The target is a transcriptional regulator of the TetR/AcrR family of bacterial DNA-binding proteins. Its site is a largely helical surface, where arginines and aspartates lie among nonpolar side chains, and the binder is a nanobody.

Target sequence: MDRSTDHRSQPGARPGPSRRTDAERNRTRILDTARTVLEQDPDASMQSIAKLTGIGQGTLYRNFPNREALVLAVHRRDVQDLIDAAPRLAAGSPPLVALRRWLDELGSYGRIKHGLAGALNSTTRERLATEGYDPVVDAMGTLLRACQQAGEVRADVTADDLLLLVGFLWRISPDENFETRSSHLLDLVMDALRRPAT

Starting nanobody: QVQLQESGGGLVQPGGSLRLSCAASGFMFYDYGMSWVRQAPGEGREWVSRITQYSGYTFYADSVKGRFTIARDNVKNTLYLLMDSLKSDDTAVYYCARNPPFRDGRDSFDYWGQGTQVTVSS

Structure prediction before any mutation:
């Protein structure tokens, strides 16, 4: 009497690890390359981005159905990295160093956001302009307050004031002199924020 | 549907080690920060550690710094907590938690696992 009814479950097999690995690696490569390309050429097409990544157009469109989706994904990653960089820099650096390094990263974020706005539809432009704004201001404020509590930055500057002061990061031309000019202007801002030695 | 399943808990002697795992499914794991949160008997929840999406920055509560290591495997969609030099104070249920985007992971969690018990006793 064999009544051994096999009750082994038939689990739905997921795609193999190598397929998932390739999709996740491609997303990272696409976002890294897209950020670099769109920083230099805000009008770059999806086809030209695929060509420069070495990733087939089919793979690119599977990850990002349109240019707006790709731009928003780059923006969201940059915003999240800025938010996460603030506590990391604060934990590993003196307050003024942490603030300056964070402002350098803000410059990269501002350049891509500013350069992309003109090439997008109005809905995507609104999302780009507003998404992540408050958390970024809060991250800046945390770093600024640490400097003020250490007595290294004047107490009468708010995070909103500082954001206005560094607004040049998205106003000056993104030409070959941008890095040098931005660094110089940030040095002047930091000097203005510091308490006098005497 | 977002699912987080912890495993690897158990009974361990003081000074011992454990590795907790959290299998994630139902979302793009790469795009989210992940945290470990613990709850000791009769106590509130205590954030333990976080690892960020993308850059993979790690953060630790002072109570575990230097003893615990958080890691993620974006290929296997698995979060880990490597616990060394365990103390009786580490006895708790350990939860895997997902951080919503644009938040500090210490106080913002949108999905939780069921928890795994860690007991440190002689």

Nothing here is measured: the structures are predicted, and each outcome is inferred from how a model scores the interface. Numbering runs sequentially along each chain and follows no antibody scheme.

In the starting design, CDR1 sets Tyr30 against target Thr28 and pairs Asp31 with target Arg27. CDR2 lies along the target from Arg77 to Arg88, with binder Arg50 forming a salt bridge to target Asp84, and CDR3 contributes Phe102. Each trial alters the reference, the best design so far, and is compared with it. Swapped residues always belong to the binder, and the residues they touch to the target.

Trial 1 makes the swaps Met28Thr in CDR1 and Arg106Phe in CDR3, where neither old residue holds a lasting contact. Computed binding goes up, and the variant becomes the reference. In a shifted pose, Thr28 grazes target Arg27 and Phe106 rests on Pro87, while binder Phe102 leaves Ile83. Aromatic rings pack well on proline, but the gain cannot be assigned to either swap.

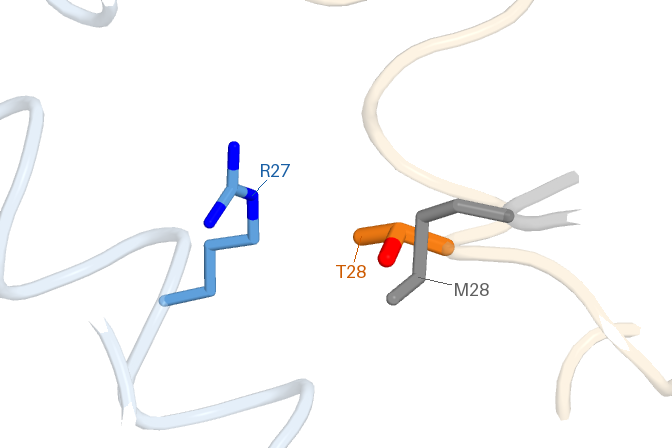
Met28Thr beside Arg27, with the old side chain gray, the new one orange and the target blue. The close-ups each come from a single predicted structure, whose polar contacts are dashed; the text goes by what most predictions agree on, which may be fewer bonds.

Trial 2 combines Tyr57His in CDR2 with Phe102Leu. The tyrosine covers target Asp84, Ala85 and Arg88, hydrogen-bonding to the arginine. The phenylalanine lies against Arg76, Val79 and Gln80, with a backbone hydrogen bond to Gln80. The variant is far inferior by the score and cannot be placed reliably. Both replacements are smaller, so lost packing is a plausible cause.

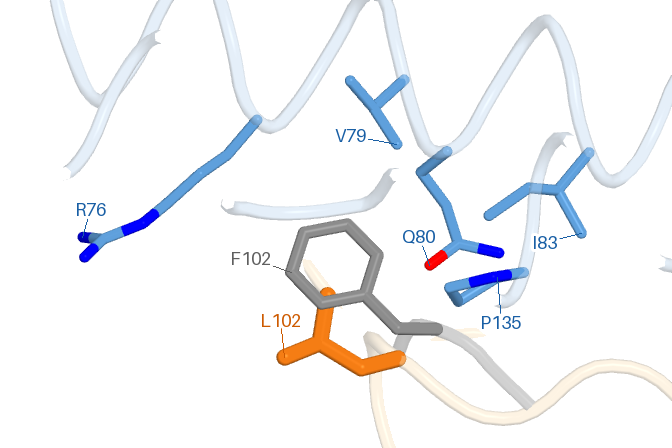
Phe102Leu, laid onto the earlier pose, among target Arg76, Val79 and Gln80.

Trial 3 introduces Asp104Ile at a CDR3 position with no regular partner. It comes out ahead in the prediction and is carried forward. The pose adjusts, Ile104 meets target Asp138 and Ala139, and framework Val75 reaches target Arg25. A nonpolar side chain can probably settle where a carboxylate would be repelled by Asp138.

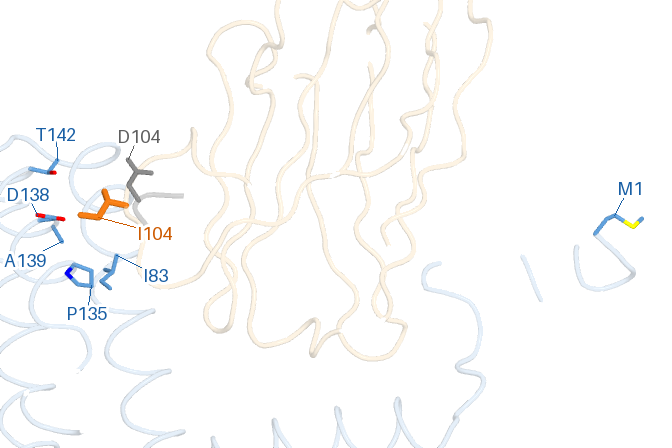
Asp104Ile near target Pro135, Asp138, Ala139 and Thr142.

Trial 4 pairs Thr28Met with Phe102Thr. Thr28 only brushes target Glu24 and Arg27, whereas Phe102 now spans Arg76, Val79, Gln80, Ile83 and Pro135. Computed binding drops sharply, leaving the pose uncertain. Threonine seems too small to cover the ring's broad footprint, though the return to methionine may also contribute.

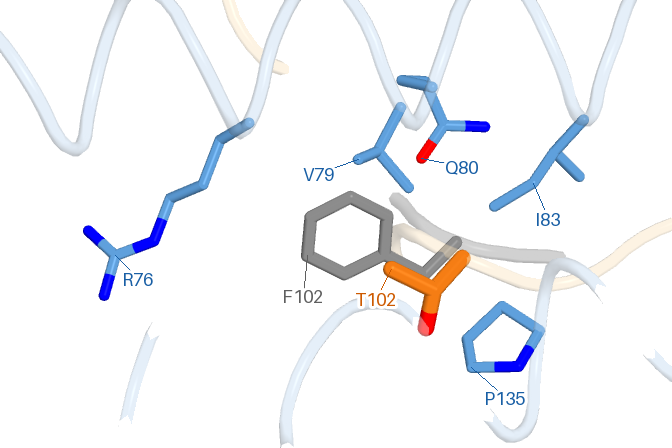
Phe102Thr among target Arg76, Val79, Gln80, Ile83 and Pro135.

Trial 5 brings together Tyr57Arg, Phe59Tyr and Arg103Phe. In CDR2, Tyr57 rests on target Asp84, Ala85 and Arg88, and Phe59 on Pro87 and Arg88; in CDR3, Arg103 skims Gln80 and Ile83. By the model, this variant is much less likely to bind. No dependable arrangement emerges to show what each swap does, although an arginine facing Arg88 could be repelled.

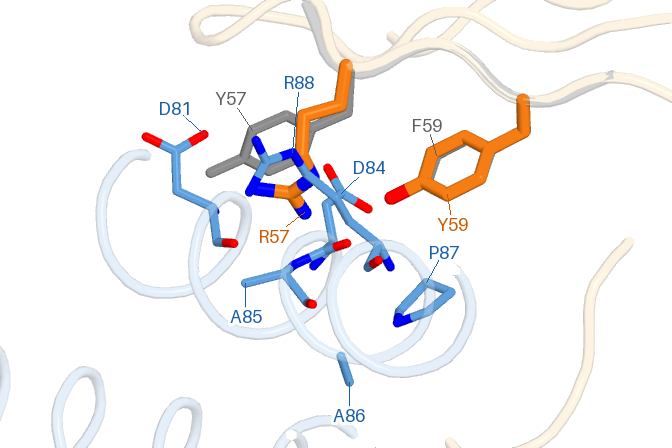
Tyr57Arg and Phe59Tyr, laid onto the earlier pose, by target Asp84, Pro87 and Arg88.

Trial 6 applies Asp31Asn to the CDR1 residue that forms a salt bridge with target Arg27. The result is expected to be a much weaker binder, and its position on the target is unresolved. Asparagine keeps nearly the shape of aspartate but has no charge, which suggests that the ion pair is what matters.

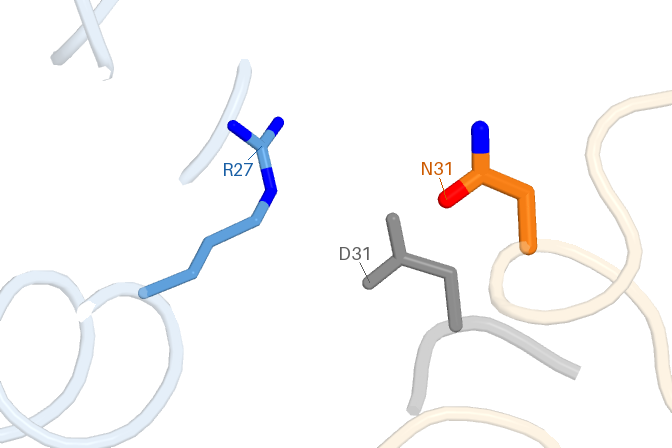
Asp31Asn opposite target Arg27.

Trial 7 makes the swap Ser55Gln in CDR2, where serine hydrogen-bonds to target Asp81. Computed binding is essentially unchanged, and the reference keeps its serine. Gln55 also bonds to Asp81, and binder Ile104 picks up Pro87. The flexible amide apparently stands in for the hydroxyl.

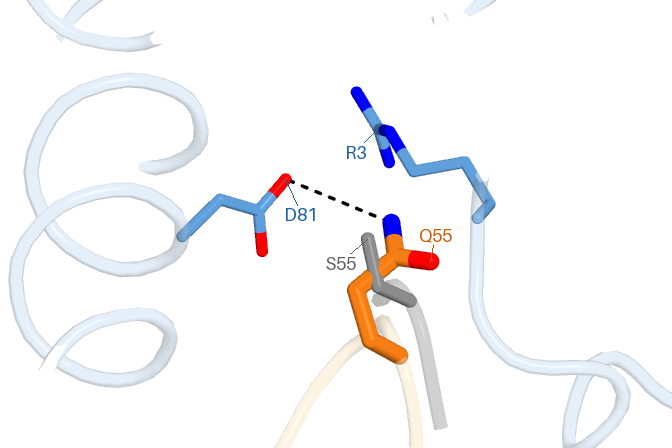
Ser55Gln with target Arg3 and Asp81.

Trial 8 joins Tyr30Thr, Tyr57Asp and Pro101Thr, one in each CDR. Tyr30 touches target Thr28 and hydrogen-bonds to Arg77, Tyr57 covers Asp84, Ala85 and Arg88, and Pro101 just reaches Gln80. The variant comes out behind in the prediction. Its pose moves, with Thr30 only grazing target Glu24 and Thr28, and Thr101 still at the edge of Gln80. Binder Ser55 loses its bond to Asp81, and Ile104 leaves Asp138. Asp57 gains a salt bridge to Arg88, but this seemingly cannot repay the lost contacts.

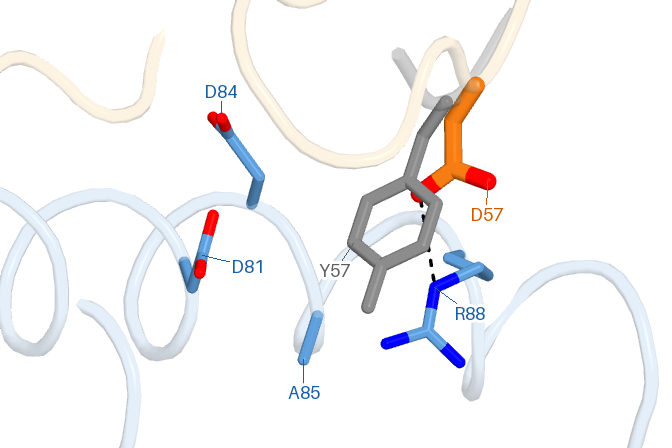
Tyr57Asp facing target Asp84, Ala85 and Arg88.

Trial 9 takes Tyr57Arg alone, replacing the ring that lies over target Asp84, Ala85 and Arg88. Computed binding falls steeply, and no trustworthy pose remains. This swap is thus enough for a loss like that in trial 5. The likely reason is the removal of a flat packing surface, compounded by a positive charge beside Arg88.

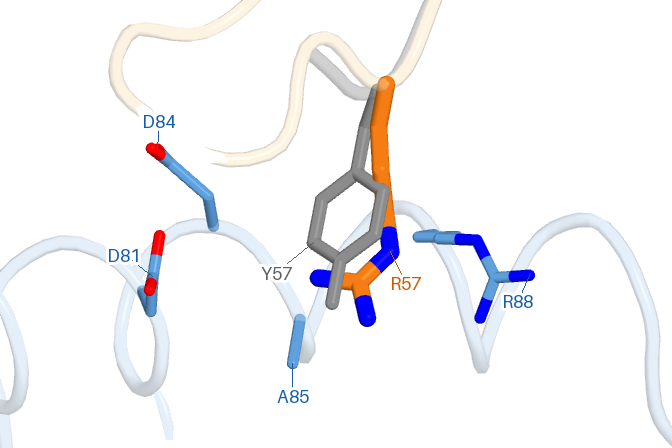
Tyr57Arg, laid onto the earlier pose, near target Asp84, Ala85 and Arg88.

Trial 10 changes the hydrogen-bond partner of target Asp81 through Ser55Tyr. By the score the variant is far inferior, and the model cannot settle on a placement. Since glutamine is tolerated here, the trouble probably lies in the bulk and rigidity of the ring.

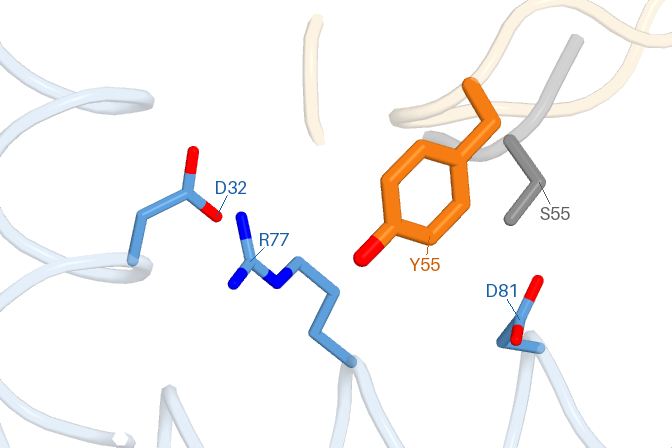
Ser55Tyr with target Asp32, Arg77 and Asp81.

Trial 11 couples Phe29Lys in CDR1 with Phe102Thr. Phe29 has only a glancing contact with target Glu24, while Phe102 covers the patch around Val79, Ile83 and Pro135. The pair comes out far behind in the prediction, with no clear pose. The swap shared with trial 4 casts suspicion on position 102, but Phe29 may also support its own loop.

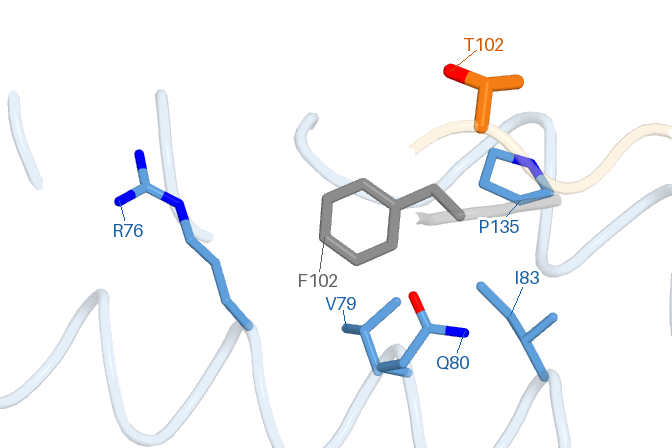
Phe102Thr, laid onto the earlier pose, against target Val79, Ile83 and Pro135.

Trial 12 comprises Tyr54Asp, Tyr57Gln and Phe102Ile. Tyr54, in CDR2, lies against target Arg77, Gln80 and Asp81, between the patches held by Phe102 and Tyr57. The model finds binding much less likely and gives no reliable contacts. Removing three rings presumably strips away much of the packing along this helix, though their separate shares are unknown.

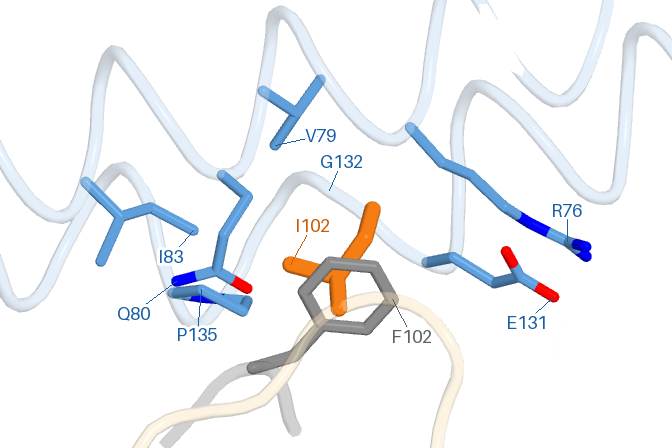
Phe102Ile among target Arg76, Val79, Ile83 and Pro135.

Trial 13 combines Gln53Ala in CDR2 with Ile104Leu and Phe106Asn in CDR3. Gln53 leans on target Gln80, Ile104 on Asp138 and Ala139, and Phe106 on Pro87. Computed binding rises sharply, and all three swaps enter the reference. Leu104 reaches Pro87 as well as Asp138 and Ala139, Ala53 lightly touches Gln80, Asp81 and Asp84, and Asn106 has no lasting partner. Binder Tyr54 gives up Asp81, and Val75 gives up Arg25. Leucine may fit better between the helices, or alanine may relieve crowding, but the contacts do not explain so large a gain.

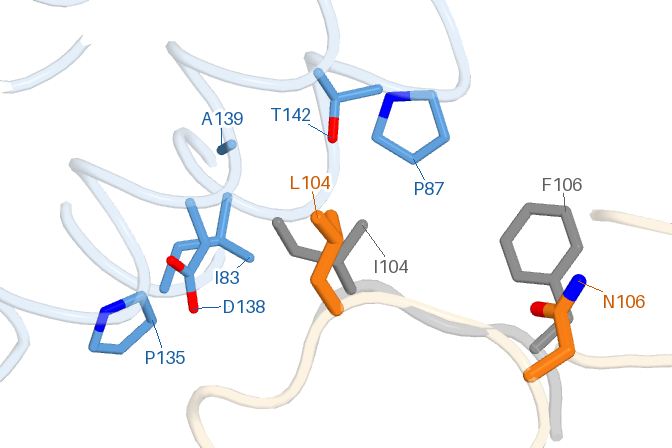
Ile104Leu and Phe106Asn near target Pro87, Asp138 and Ala139.

Trial 14 applies Tyr57Asn to the ring covering target Asp84, Ala85 and Arg88. The variant is expected to be a weaker binder. Asn57 touches and hydrogen-bonds to Arg88 but no longer covers the other two. Binder Ser55 loses its backbone bond to Asp81, while Tyr54 regains contact with that aspartate. A polar link appears to be a poor exchange for the ring's breadth.

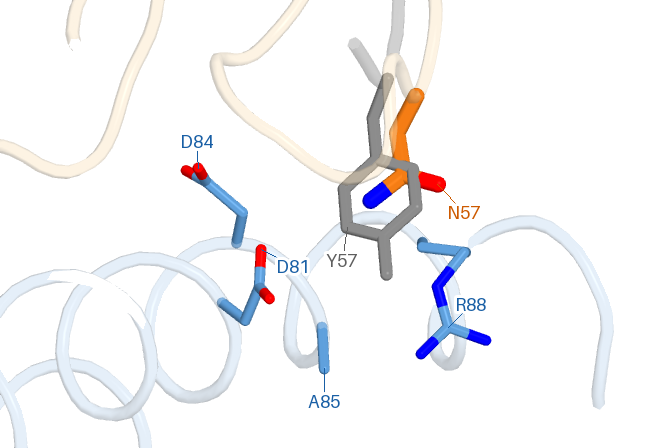
Tyr57Asn beside target Asp81, Asp84, Ala85 and Arg88.

Trial 15 groups Ser55Gln, Phe59Leu and Arg103Gly. Ser55 bonds to target Asp81 through both backbone and side chain, Phe59 rests on Pro87 and Arg88, and Arg103 brushes Ile83. Computed binding goes down. In the altered pose, Gln55 merely grazes Asp81 and Arg88, Leu59 keeps only Pro87, Gly103 skims the helix, and binder Tyr57 loses Asp84. Glutamine was neutral on an earlier reference, so the loosening of CDR2 may stem from the other swaps or from the combination.

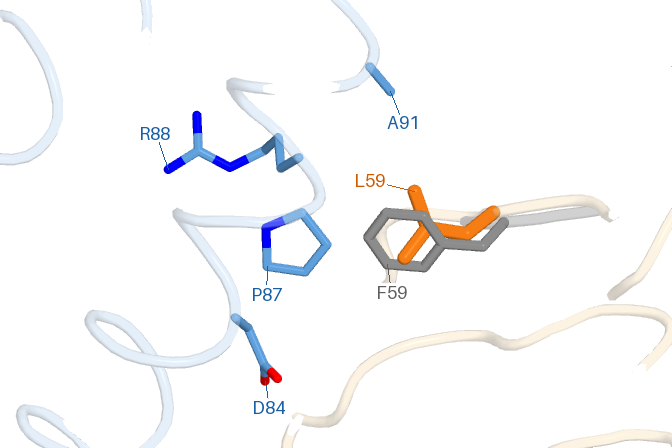
Phe59Leu by target Asp84, Pro87, Arg88 and Ala91.

Trial 16 consists of Phe59Tyr, Pro100Gly and Leu104Ile. Phe59 contacts target Pro87 and Arg88, Leu104 spans Pro87, Asp138 and Ala139, and Pro100 has no consistent partner. The variant is far inferior by the score, and its placement is uncertain. Isoleucine served in earlier references, so a more flexible CDR3 or the added hydroxyl at position 59 may be involved.

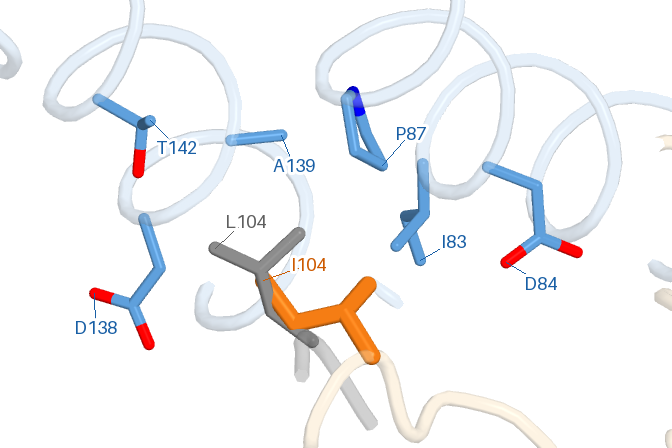
Leu104Ile, laid onto the earlier pose, near target Pro87, Asp138 and Ala139.

Trial 17 pairs Asp31Glu, at the salt bridge to target Arg27, with Tyr57Asn, at the ring over Asp84, Ala85 and Arg88. It falls far behind in the prediction. Glu31 preserves the bridge, and Asn57 touches Arg88 without a hydrogen bond. The loss exceeds that of Tyr57Asn alone, hinting that the acid's length matters as well as its charge.

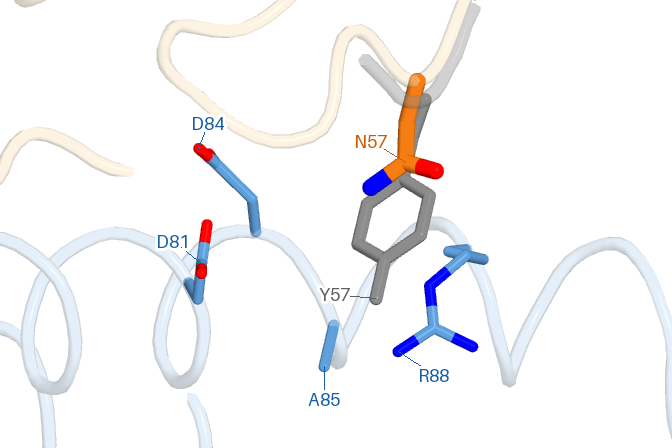
Tyr57Asn facing target Asp84, Ala85 and Arg88.

Trial 18 makes the swaps Tyr54Ser, Tyr57Asp and Leu104Lys. Tyr54 lies on target Arg77 and Gln80, Tyr57 on Asp84, Ala85 and Arg88, and Leu104 on Pro87, Asp138 and Ala139. A much weaker binder is expected, and no credible pose is found. Any attraction between the new charges and the target is probably outweighed by lost aromatic and aliphatic packing.

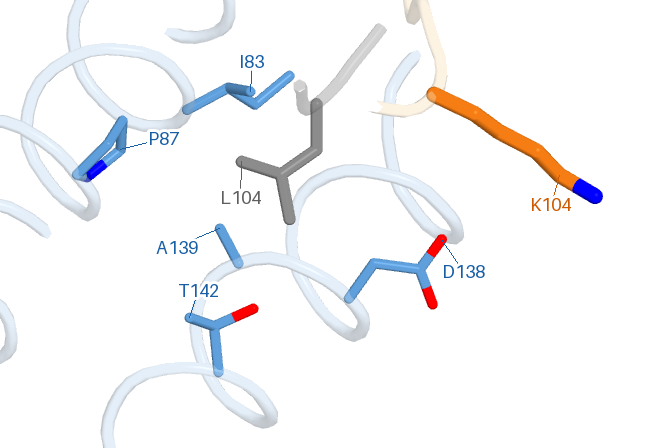
Leu104Lys among target Ile83, Pro87, Asp138 and Ala139.

The best design is that of trial 13, which is far ahead of the start in the prediction and has a confidently modelled interface. It differs from the start by Met28Thr, Gln53Ala, Asp104Leu and Arg106Asn.

Final nanobody: QVQLQESGGGLVQPGGSLRLSCAASGFTFYDYGMSWVRQAPGEGREWVSRITAYSGYTFYADSVKGRFTIARDNVKNTLYLLMDSLKSDDTAVYYCARNPPFRLGNDSFDYWGQGTQVTVSS

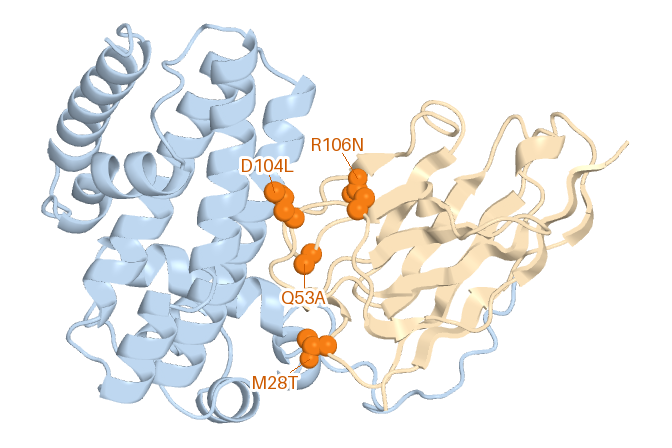
The final complex, with the target pale blue, the binder pale orange and the side chains that differ from the start as orange spheres.

Against this target, the predictions favor aromatic rings laid along the helix from Arg76 to Arg88. The evidence is most direct for binder Tyr57, over target Asp84, Ala85 and Arg88. The binder's Phe102 around target Val79 and Ile83, Tyr54 on Arg77 and Gln80, and Phe59 on Pro87 and Arg88 also appear to carry the interface, though they change only alongside other swaps. At binder position 104, the preference is for an aliphatic side chain that reaches target Asp138 and Ala139.

The favored polar contacts are an aspartate at binder position 31 for target Arg27 and a small or flexible hydrogen-bond donor at 55 for target Asp81. The bridge from binder Arg50 to target Asp84 is retained but untested. The predictions argue against neutralizing position 31, placing a bulky ring at 55, leaving an acid at 104, or trading the interface aromatics for smaller or charged residues, even where a new hydrogen bond or salt bridge results.